A proline in a surface loop, flanked by polar residues and neighbouring helices, marked the site on the target, a bacterial antibiotic biosynthesis monooxygenase. The binder was a 120-residue nanobody, numbered here sequentially rather than by an antibody scheme. All structures and binding outcomes were computed, and none was measured.

Target sequence: MAGKVYVLASFKPADGKKDEVEAVLRGMCAPTRNEPGNEIYDLHAKTAGSDDGDSFHLFERYVDAAALDAHRETDHYKNYRATIMDLLAEPIHVVVMEGVDVAG

Starting nanobody: ELQLVESGGGLVQAGGSLTVSCAASGRTSSIIAMGWSRQAPGKERELVAGISDFGYIYYADTVKGRFTISRDNAKNTLYLQMNSLKPEDTAMYYCAAKTNPYATEGFDYWGQGTQVTVSG

Backbone model:
């Protein structure tokens, strides 16, 4: 409980880039989950009922801030950041969070 | 089945050094990451150091610069070199392995632990 770090990251694909953004984000899942300090790395797509266009969302959990720092130093992280920026309509929206009342 | 057996624990004076080892046997080809967790009396278990098959390394801030994790793949052995030991490093040290990248709890195999006691 104490020290766990949560991340929400949101991605808005540029016109015509939805499938490319998804492919890049899917490619991050296995390498990130293999990191010793990663506990959750779940990729979600916004459902069709929303009126603000397509988006993807990552929900992430790390054992602590040092584990998140380690994630950001990996080759897979650096490659994904270099690749995905040209595919998005706007910068990645990142919220780093701590638990307040988390079940399980 | 994958088995993890720790060794090398013991009593050491503050400021001293100690290496703990973990021998992995069985289905070792399924290992994607290994780590050391510790648990002191009355405290929650804490991941101290970890290393992935890709070579990415994690250290908890409380041990960074003092502890070094390494793995000898030929011997399927994980090491933790602990330097500049402090009384607050006193804990049972557990070897752990991650074999399932889809598990939400991280490490899914655990050793029985080896006690490290730092006096002074």
């Amino acid at each position: 409980m104490a020290g766990k770090v949560y991340v929400l990251a949101s991605f808005k694909p540029a016109d015509g880039k939805k499938d490319e953004v998804e492919a890049v984000l899917r490619g991050m899942c296995a390498p990130t989950r293999n990191e010793p300090g990663n506990e959750i790395y779940d990729l979600h797509a916004k459902t069709a009922g929303s009126d603000d266009g397509d988006s993807f969302h990552l929900f992430e959990r790390y054992v602590d801030a040092a584990a998140l720092d380690a994630h950001r130093e990996t080759d897979h992280y650096k490659n994904y950041r270099a690749t995905i920026m040209d595919l998005l309509a706007e910068p990645i929206h990142v919220v780093v969070m701590e638990g307040v009342d988390v079940a399980g | 089945e994958l088995q993890l057996v720790e060794s090398g624990g013991g009593l050491v004076q503050a400021g001293g050094s100690l290496t703990v080892s973990c021998a992995a046997s069985g289905r070792t080809s399924s290992i994607i990451a290994m780590g050391w967790s510790r648990q002191a009396p009355g405290k929650e278990r804490e991941l101290v150091a970890g290393i992935s098959d890709f070579g990415y390394i994690y250290y908890a801030d409380t041990v960074k610069g003092r502890f070094t994790i390494s793995r000898d793949n030929a011997k399927n052995t994980l090491y933790l070199q602990m330097n500049s030991l402090k009384p607050e490093d006193t804990a049972m040290y557990y070897c752990a392995a991650k074999t399932n990248p889809y598990a939400t709890e991280g490490f899914d195999y655990w050793g029985q632990g080896t006690q490290v006691t730092v006096s002074g």

In the starting model, binder F107 rested on that proline, target P36, while binder K98 hydrogen-bonded to the surrounding backbone. Binder Y58 covered target V63, D64, A66 and A67, and binder Y56 lay against target T74 and H76. Binder I32, L47 and Y102 met target N34, V63 and R33, respectively. This design was the first lead.

Status of I51Y+F107V: predicted affinity diminished versus the current lead. Binder I51 in CDR2 had only grazed target P36, whereas F107 in CDR3 had packed against it. The variant could not be placed reliably on the target. Crowding by the tyrosine or loss of the phenylalanine ring could have been responsible.

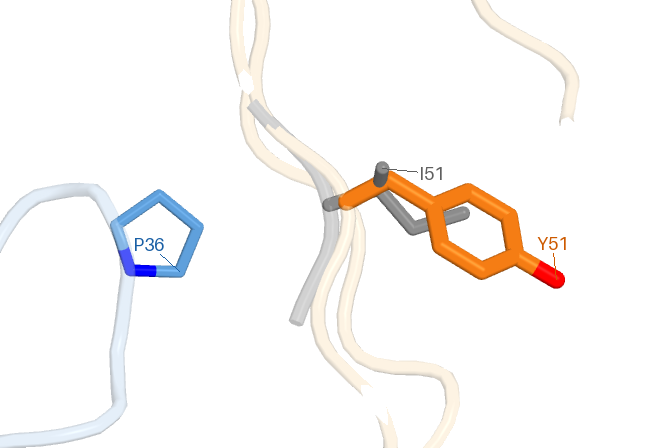
I51Y beside target P36, with the old side chain in gray, the new one in orange and the target in blue. Here and below, any dashes link polar atoms that lie close in one sampled model; only those that persist from model to model count as bonds in the text.

Relative to the current lead, I32L+Y58G made the modelled interaction weaker. Binder I32 in CDR1 had touched target N34, and Y58 in CDR2 had combined broad packing with a hydrogen bond to target D64. No dependable complex emerged. Removing the whole tyrosine side chain seemed the likelier cause, although the mutations were not separated.

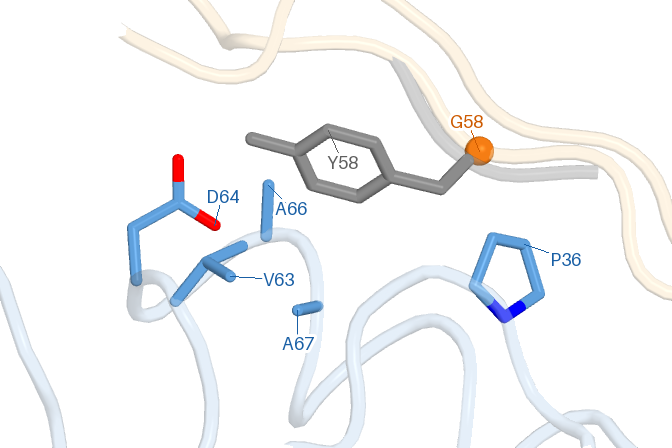
Y58G laid onto the earlier design's pose, with target P36, V63, D64, A66 and A67.

The takeaway for K98I was that predicted binding deteriorated. This CDR3 lysine had hydrogen-bonded to the backbone of target R33, E35 and N38, where a helix gives way to a loop. An ammonium group suits the exposed carbonyls typical of a helix end. Isoleucine's side chain cannot donate such bonds, which may explain why its binding mode was uncertain.

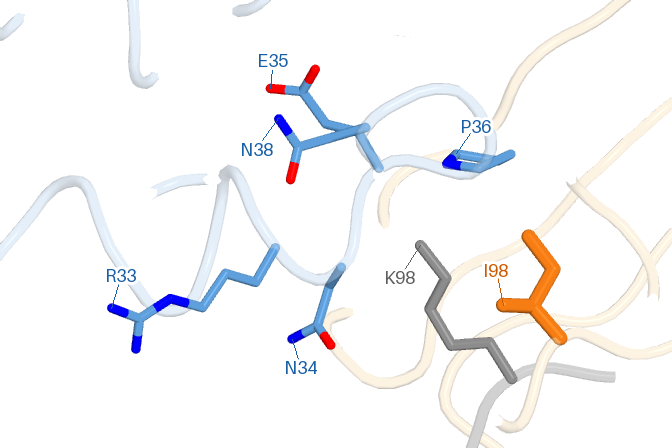
K98I near target R33, N34, E35, P36 and N38.

With P101K, computed affinity fell below that of the current lead. Binder P101 in CDR3 had only brushed target R33 and N34, and the lysine variant found no convincing position. The proline may have held the loop in shape, or the added positive charge may have been unwelcome near the target arginine.

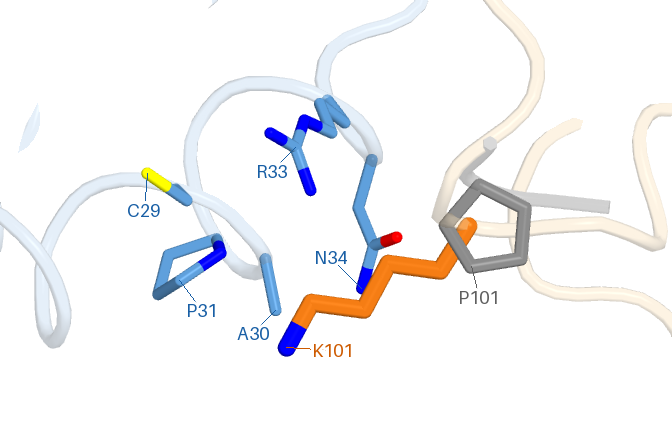
P101K superimposed on the earlier design's pose, with target C29, A30, P31, R33 and N34.

Compared with the current lead, F107I weakened the predicted interaction. The CDR3 ring that had covered target P36 became a branched aliphatic group, and the docking became unreliable. Proline packs well against aromatic faces, so this single mutation suggested that hydrophobicity alone was insufficient here.

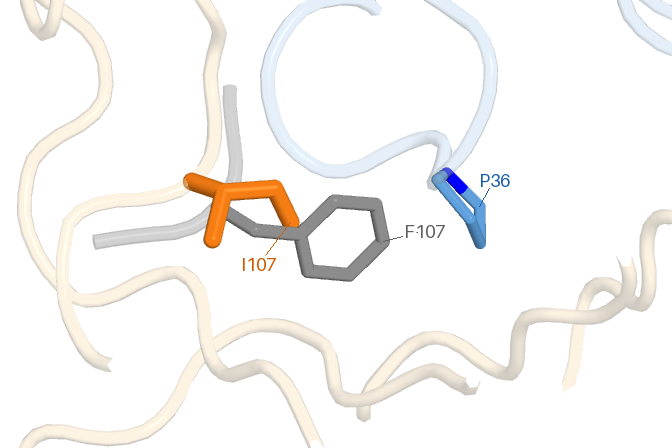
F107I next to target P36.

For Y56D, predicted binding improved greatly. In CDR2, the tyrosine had contacted target T74 and H76, whereas the aspartate kept only T74. A short acidic side chain may have suited these polar neighbours better than a bulky ring, but the contacts alone did not explain so large a gain. This design became the current lead.

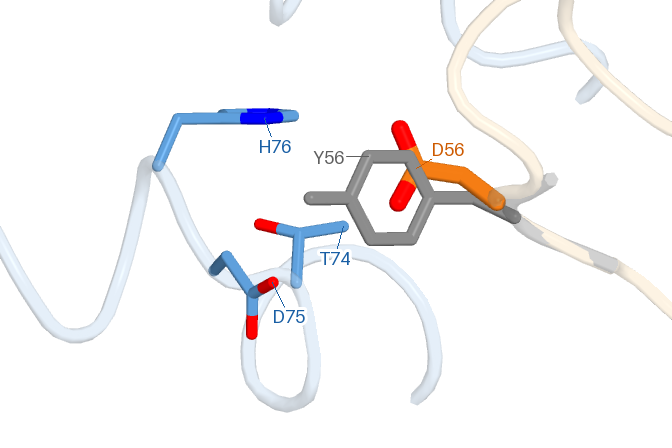
Y56D with target T74, D75 and H76.

Status of D53N+A103N: predicted affinity improved over the current lead. Binder D53 in CDR2 had lacked a steady partner, but N53 hydrogen-bonded to target N34. CDR3 position 103 only skimmed target E39 before and after. Elsewhere, binder A33 settled against target P36, and binder S52 and F54 against target N34. The closer fit plausibly helped, though neither mutation could be credited alone. Both were carried forward.

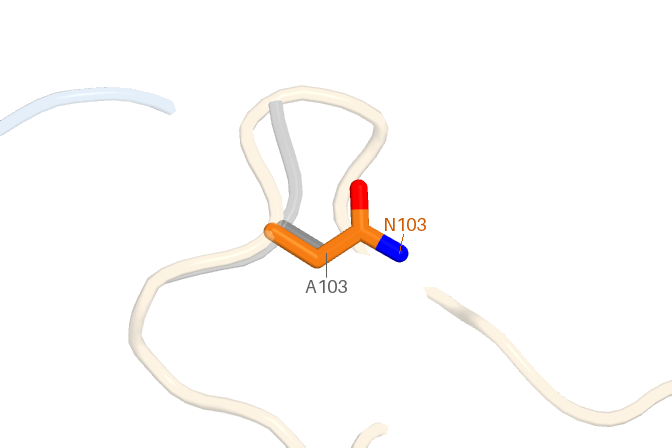
A103N, with no target residue close enough to be drawn.

Relative to the current lead, S52D+T104P made the modelled interaction far weaker. Binder S52 in CDR2 had sat against target N34, while T104 in CDR3 had contacted target I40 and formed a backbone hydrogen bond with target R61. The variant gave no trustworthy arrangement. Proline lacks an amide hydrogen and restricts the backbone, and aspartate brought charge to a close contact, so either could have hurt.

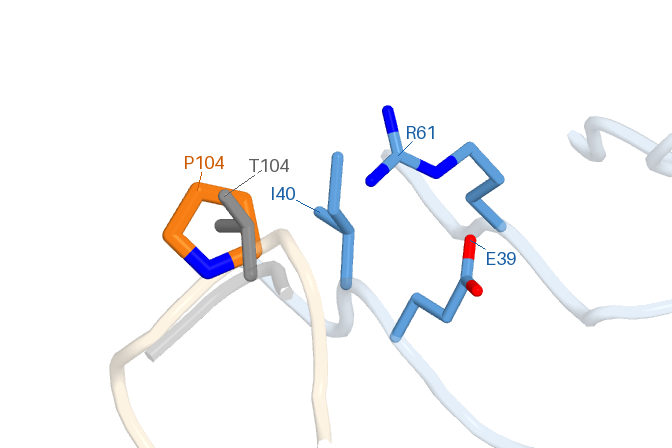
T104P with target E39, I40 and R61.

The takeaway for Y58L+F107Y was that predicted binding deteriorated sharply. Leucine removed the ring and hydroxyl with which binder Y58 had engaged the patch around target D64. Tyrosine at binder position 107 added a hydroxyl to the ring that had met target P36. With the complex unresolved, the damage could not be assigned to either change.

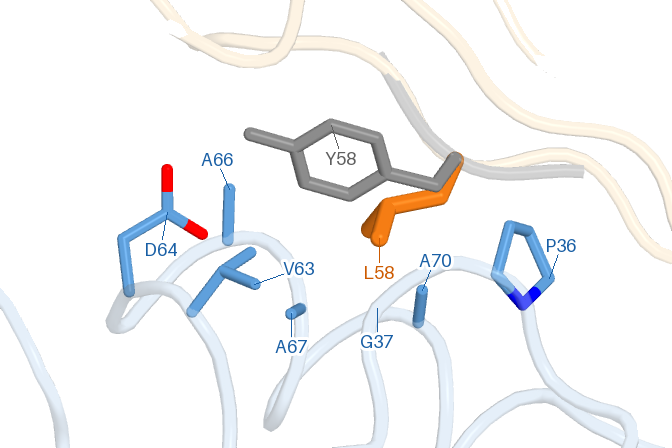
Y58L laid onto the earlier design's pose, with target P36, G37, V63, D64, A66, A67 and A70.

With N100D, computed affinity diminished versus the current lead. Neither residue at this CDR3 position made a lasting target contact, although binder S52 lost its packing against target N34. The new charge might have shifted the loops indirectly, but the cause remained unclear.

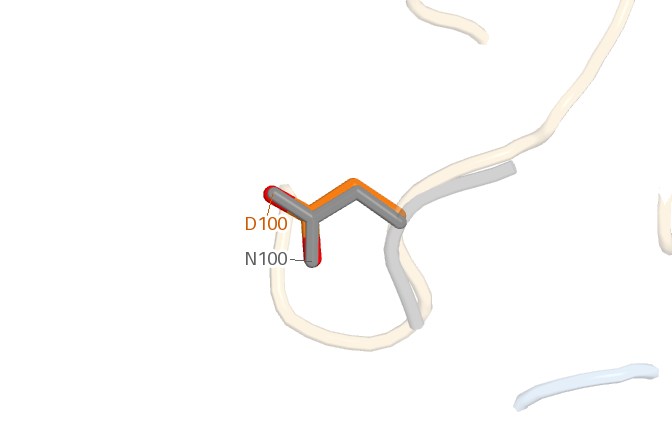
N100D, with no target residue near enough to appear.

Against the current lead, I51L+Y58L left the predicted interaction much weaker. In CDR2, position 51 stayed at the fringe of target P36. Binder L58 kept target A66 and A67 and reached P36 and A70, but gave up V63 and D64, including the hydrogen bond. Binder S52 also left target N34. The new hydrophobic contacts apparently did not replace what tyrosine had supplied, though I51L may have contributed.

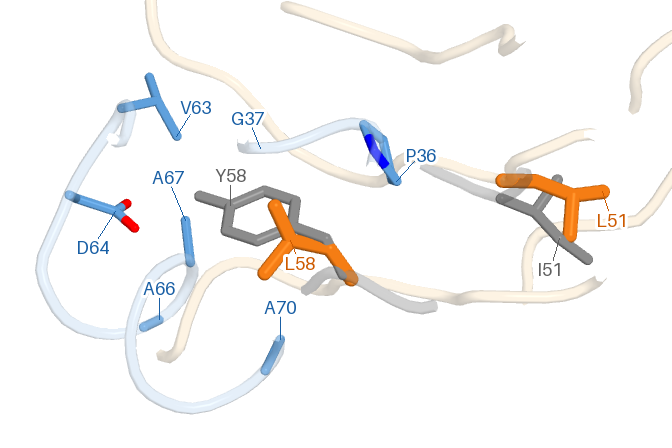
Y58L and I51L with target P36, G37, V63, D64, A66, A67 and A70.

For Y58S+Y59F, expected binding deteriorated severely. Binder Y59 in CDR2 had made only glancing contact with target A66, beside the broad footprint of Y58. The variant's placement was uncertain. Serine kept a hydroxyl but was probably too short to reach target D64 or cover the nearby alanines. An effect of Y59F could not be excluded.

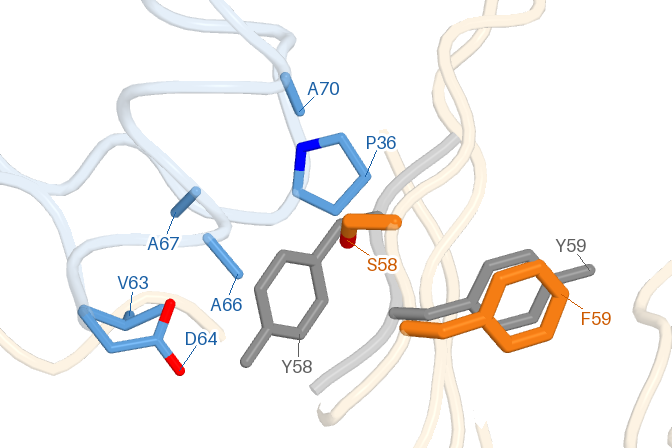
Y58S and Y59F with target P36, V63, D64, A66, A67 and A70.

Status of N53D+F54K: predicted affinity rose above that of the current lead. Binder position 53 returned to aspartate, trading its hydrogen bond with target N34 for a faint contact. Binder F54 had leaned on N34 too, whereas K54 merely grazed target P31, and binder S52 also disengaged from N34. These losses did not explain the gain, but suggested that the CDR2 contacts with N34 were dispensable. This design became the current lead.

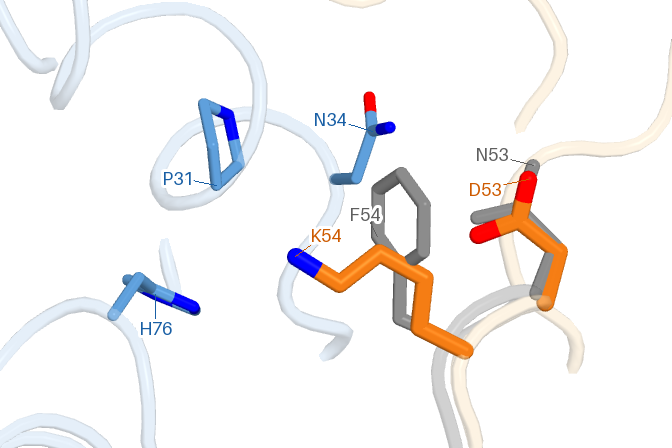
F54K and N53D with target P31, N34 and H76.

Relative to the current lead, I57L+Y102F made the modelled interaction neither clearly stronger nor weaker. CDR2 position 57 still just reached target A70, and F102 in CDR3 lay against target R33 as the tyrosine had, suggesting that the hydroxyl mattered little. Binder K54 gained a hydrogen bond to target H76 without evident net benefit. Neither mutation was kept.

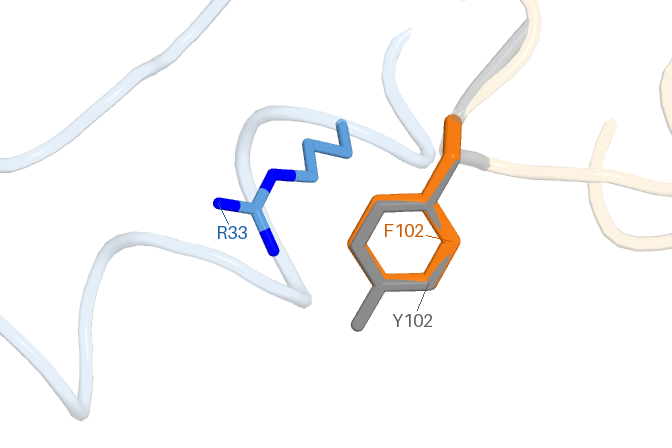
Y102F beside target R33.

The takeaway for A33W+N103K was that predicted binding fell steeply. Binder A33 in CDR1 had fitted against target P36, while N103 in CDR3 had scarcely met target E39. No credible bound orientation was found. Tryptophan probably overfilled the space beside the proline, although the lysine's part was unknown.

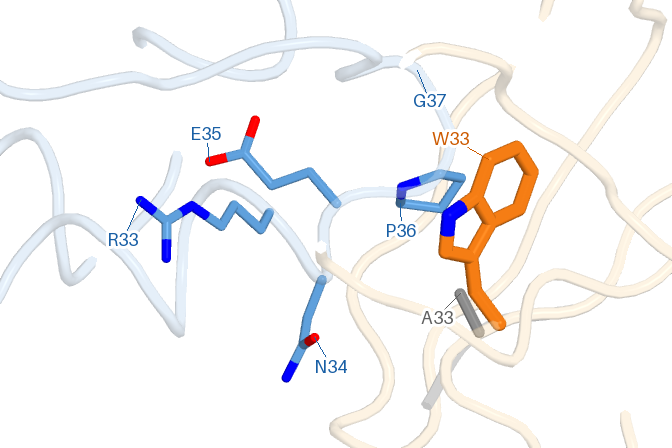
A33W with target R33, N34, E35, P36 and G37.

With A33L, computed affinity dropped far below that of the current lead. Leucine replaced the binder methyl group that had touched target P36, and the complex again could not be modelled with confidence. This single change supported the inference that the position had room only for a small side chain.

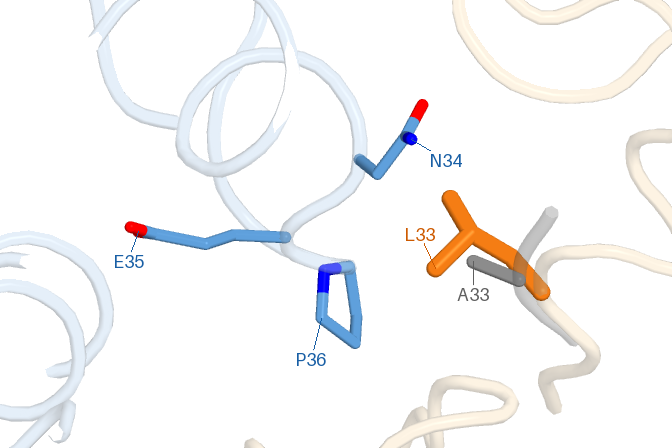
A33L with target N34, E35 and P36.

The best design overall carried F54K+Y56D+A103N relative to the start. It had a confidently modelled interface and far better predicted binding than the starting nanobody.

Final nanobody: ELQLVESGGGLVQAGGSLTVSCAASGRTSSIIAMGWSRQAPGKERELVAGISDKGDIYYADTVKGRFTISRDNAKNTLYLQMNSLKPEDTAMYYCAAKTNPYNTEGFDYWGQGTQVTVSG

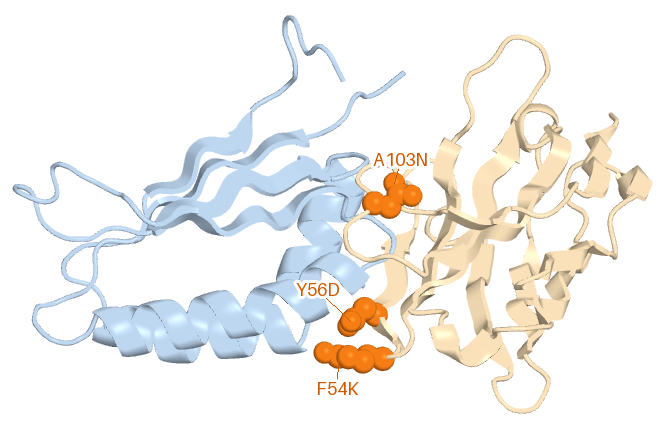
The final complex, with the target in pale blue, the binder in pale orange and the side chains that differ from the start as orange spheres.

Taken together, the predictions favored a binder that fitted closely around the target's P36 loop, with a small alanine at binder position 33, phenylalanine at 107 and lysine at 98 to bond with the target backbone. They also favored keeping binder Y58 across target V63, D64, A66 and A67, and binder T104 against target I40 and R61, although both were changed only in pairs. Beside target R33, proline was preferred to lysine at binder position 101, and either tyrosine or phenylalanine served at 102. Binder I32 and L47 supplied further packing but were never varied alone.

Near target T74, the models strongly preferred aspartate to tyrosine at binder position 56. The binder changes to avoid were bulk at 33, aliphatic replacements at 98 or 107, aspartate at 100 and, less certainly, proline at 104 or loss of the tyrosine at 58.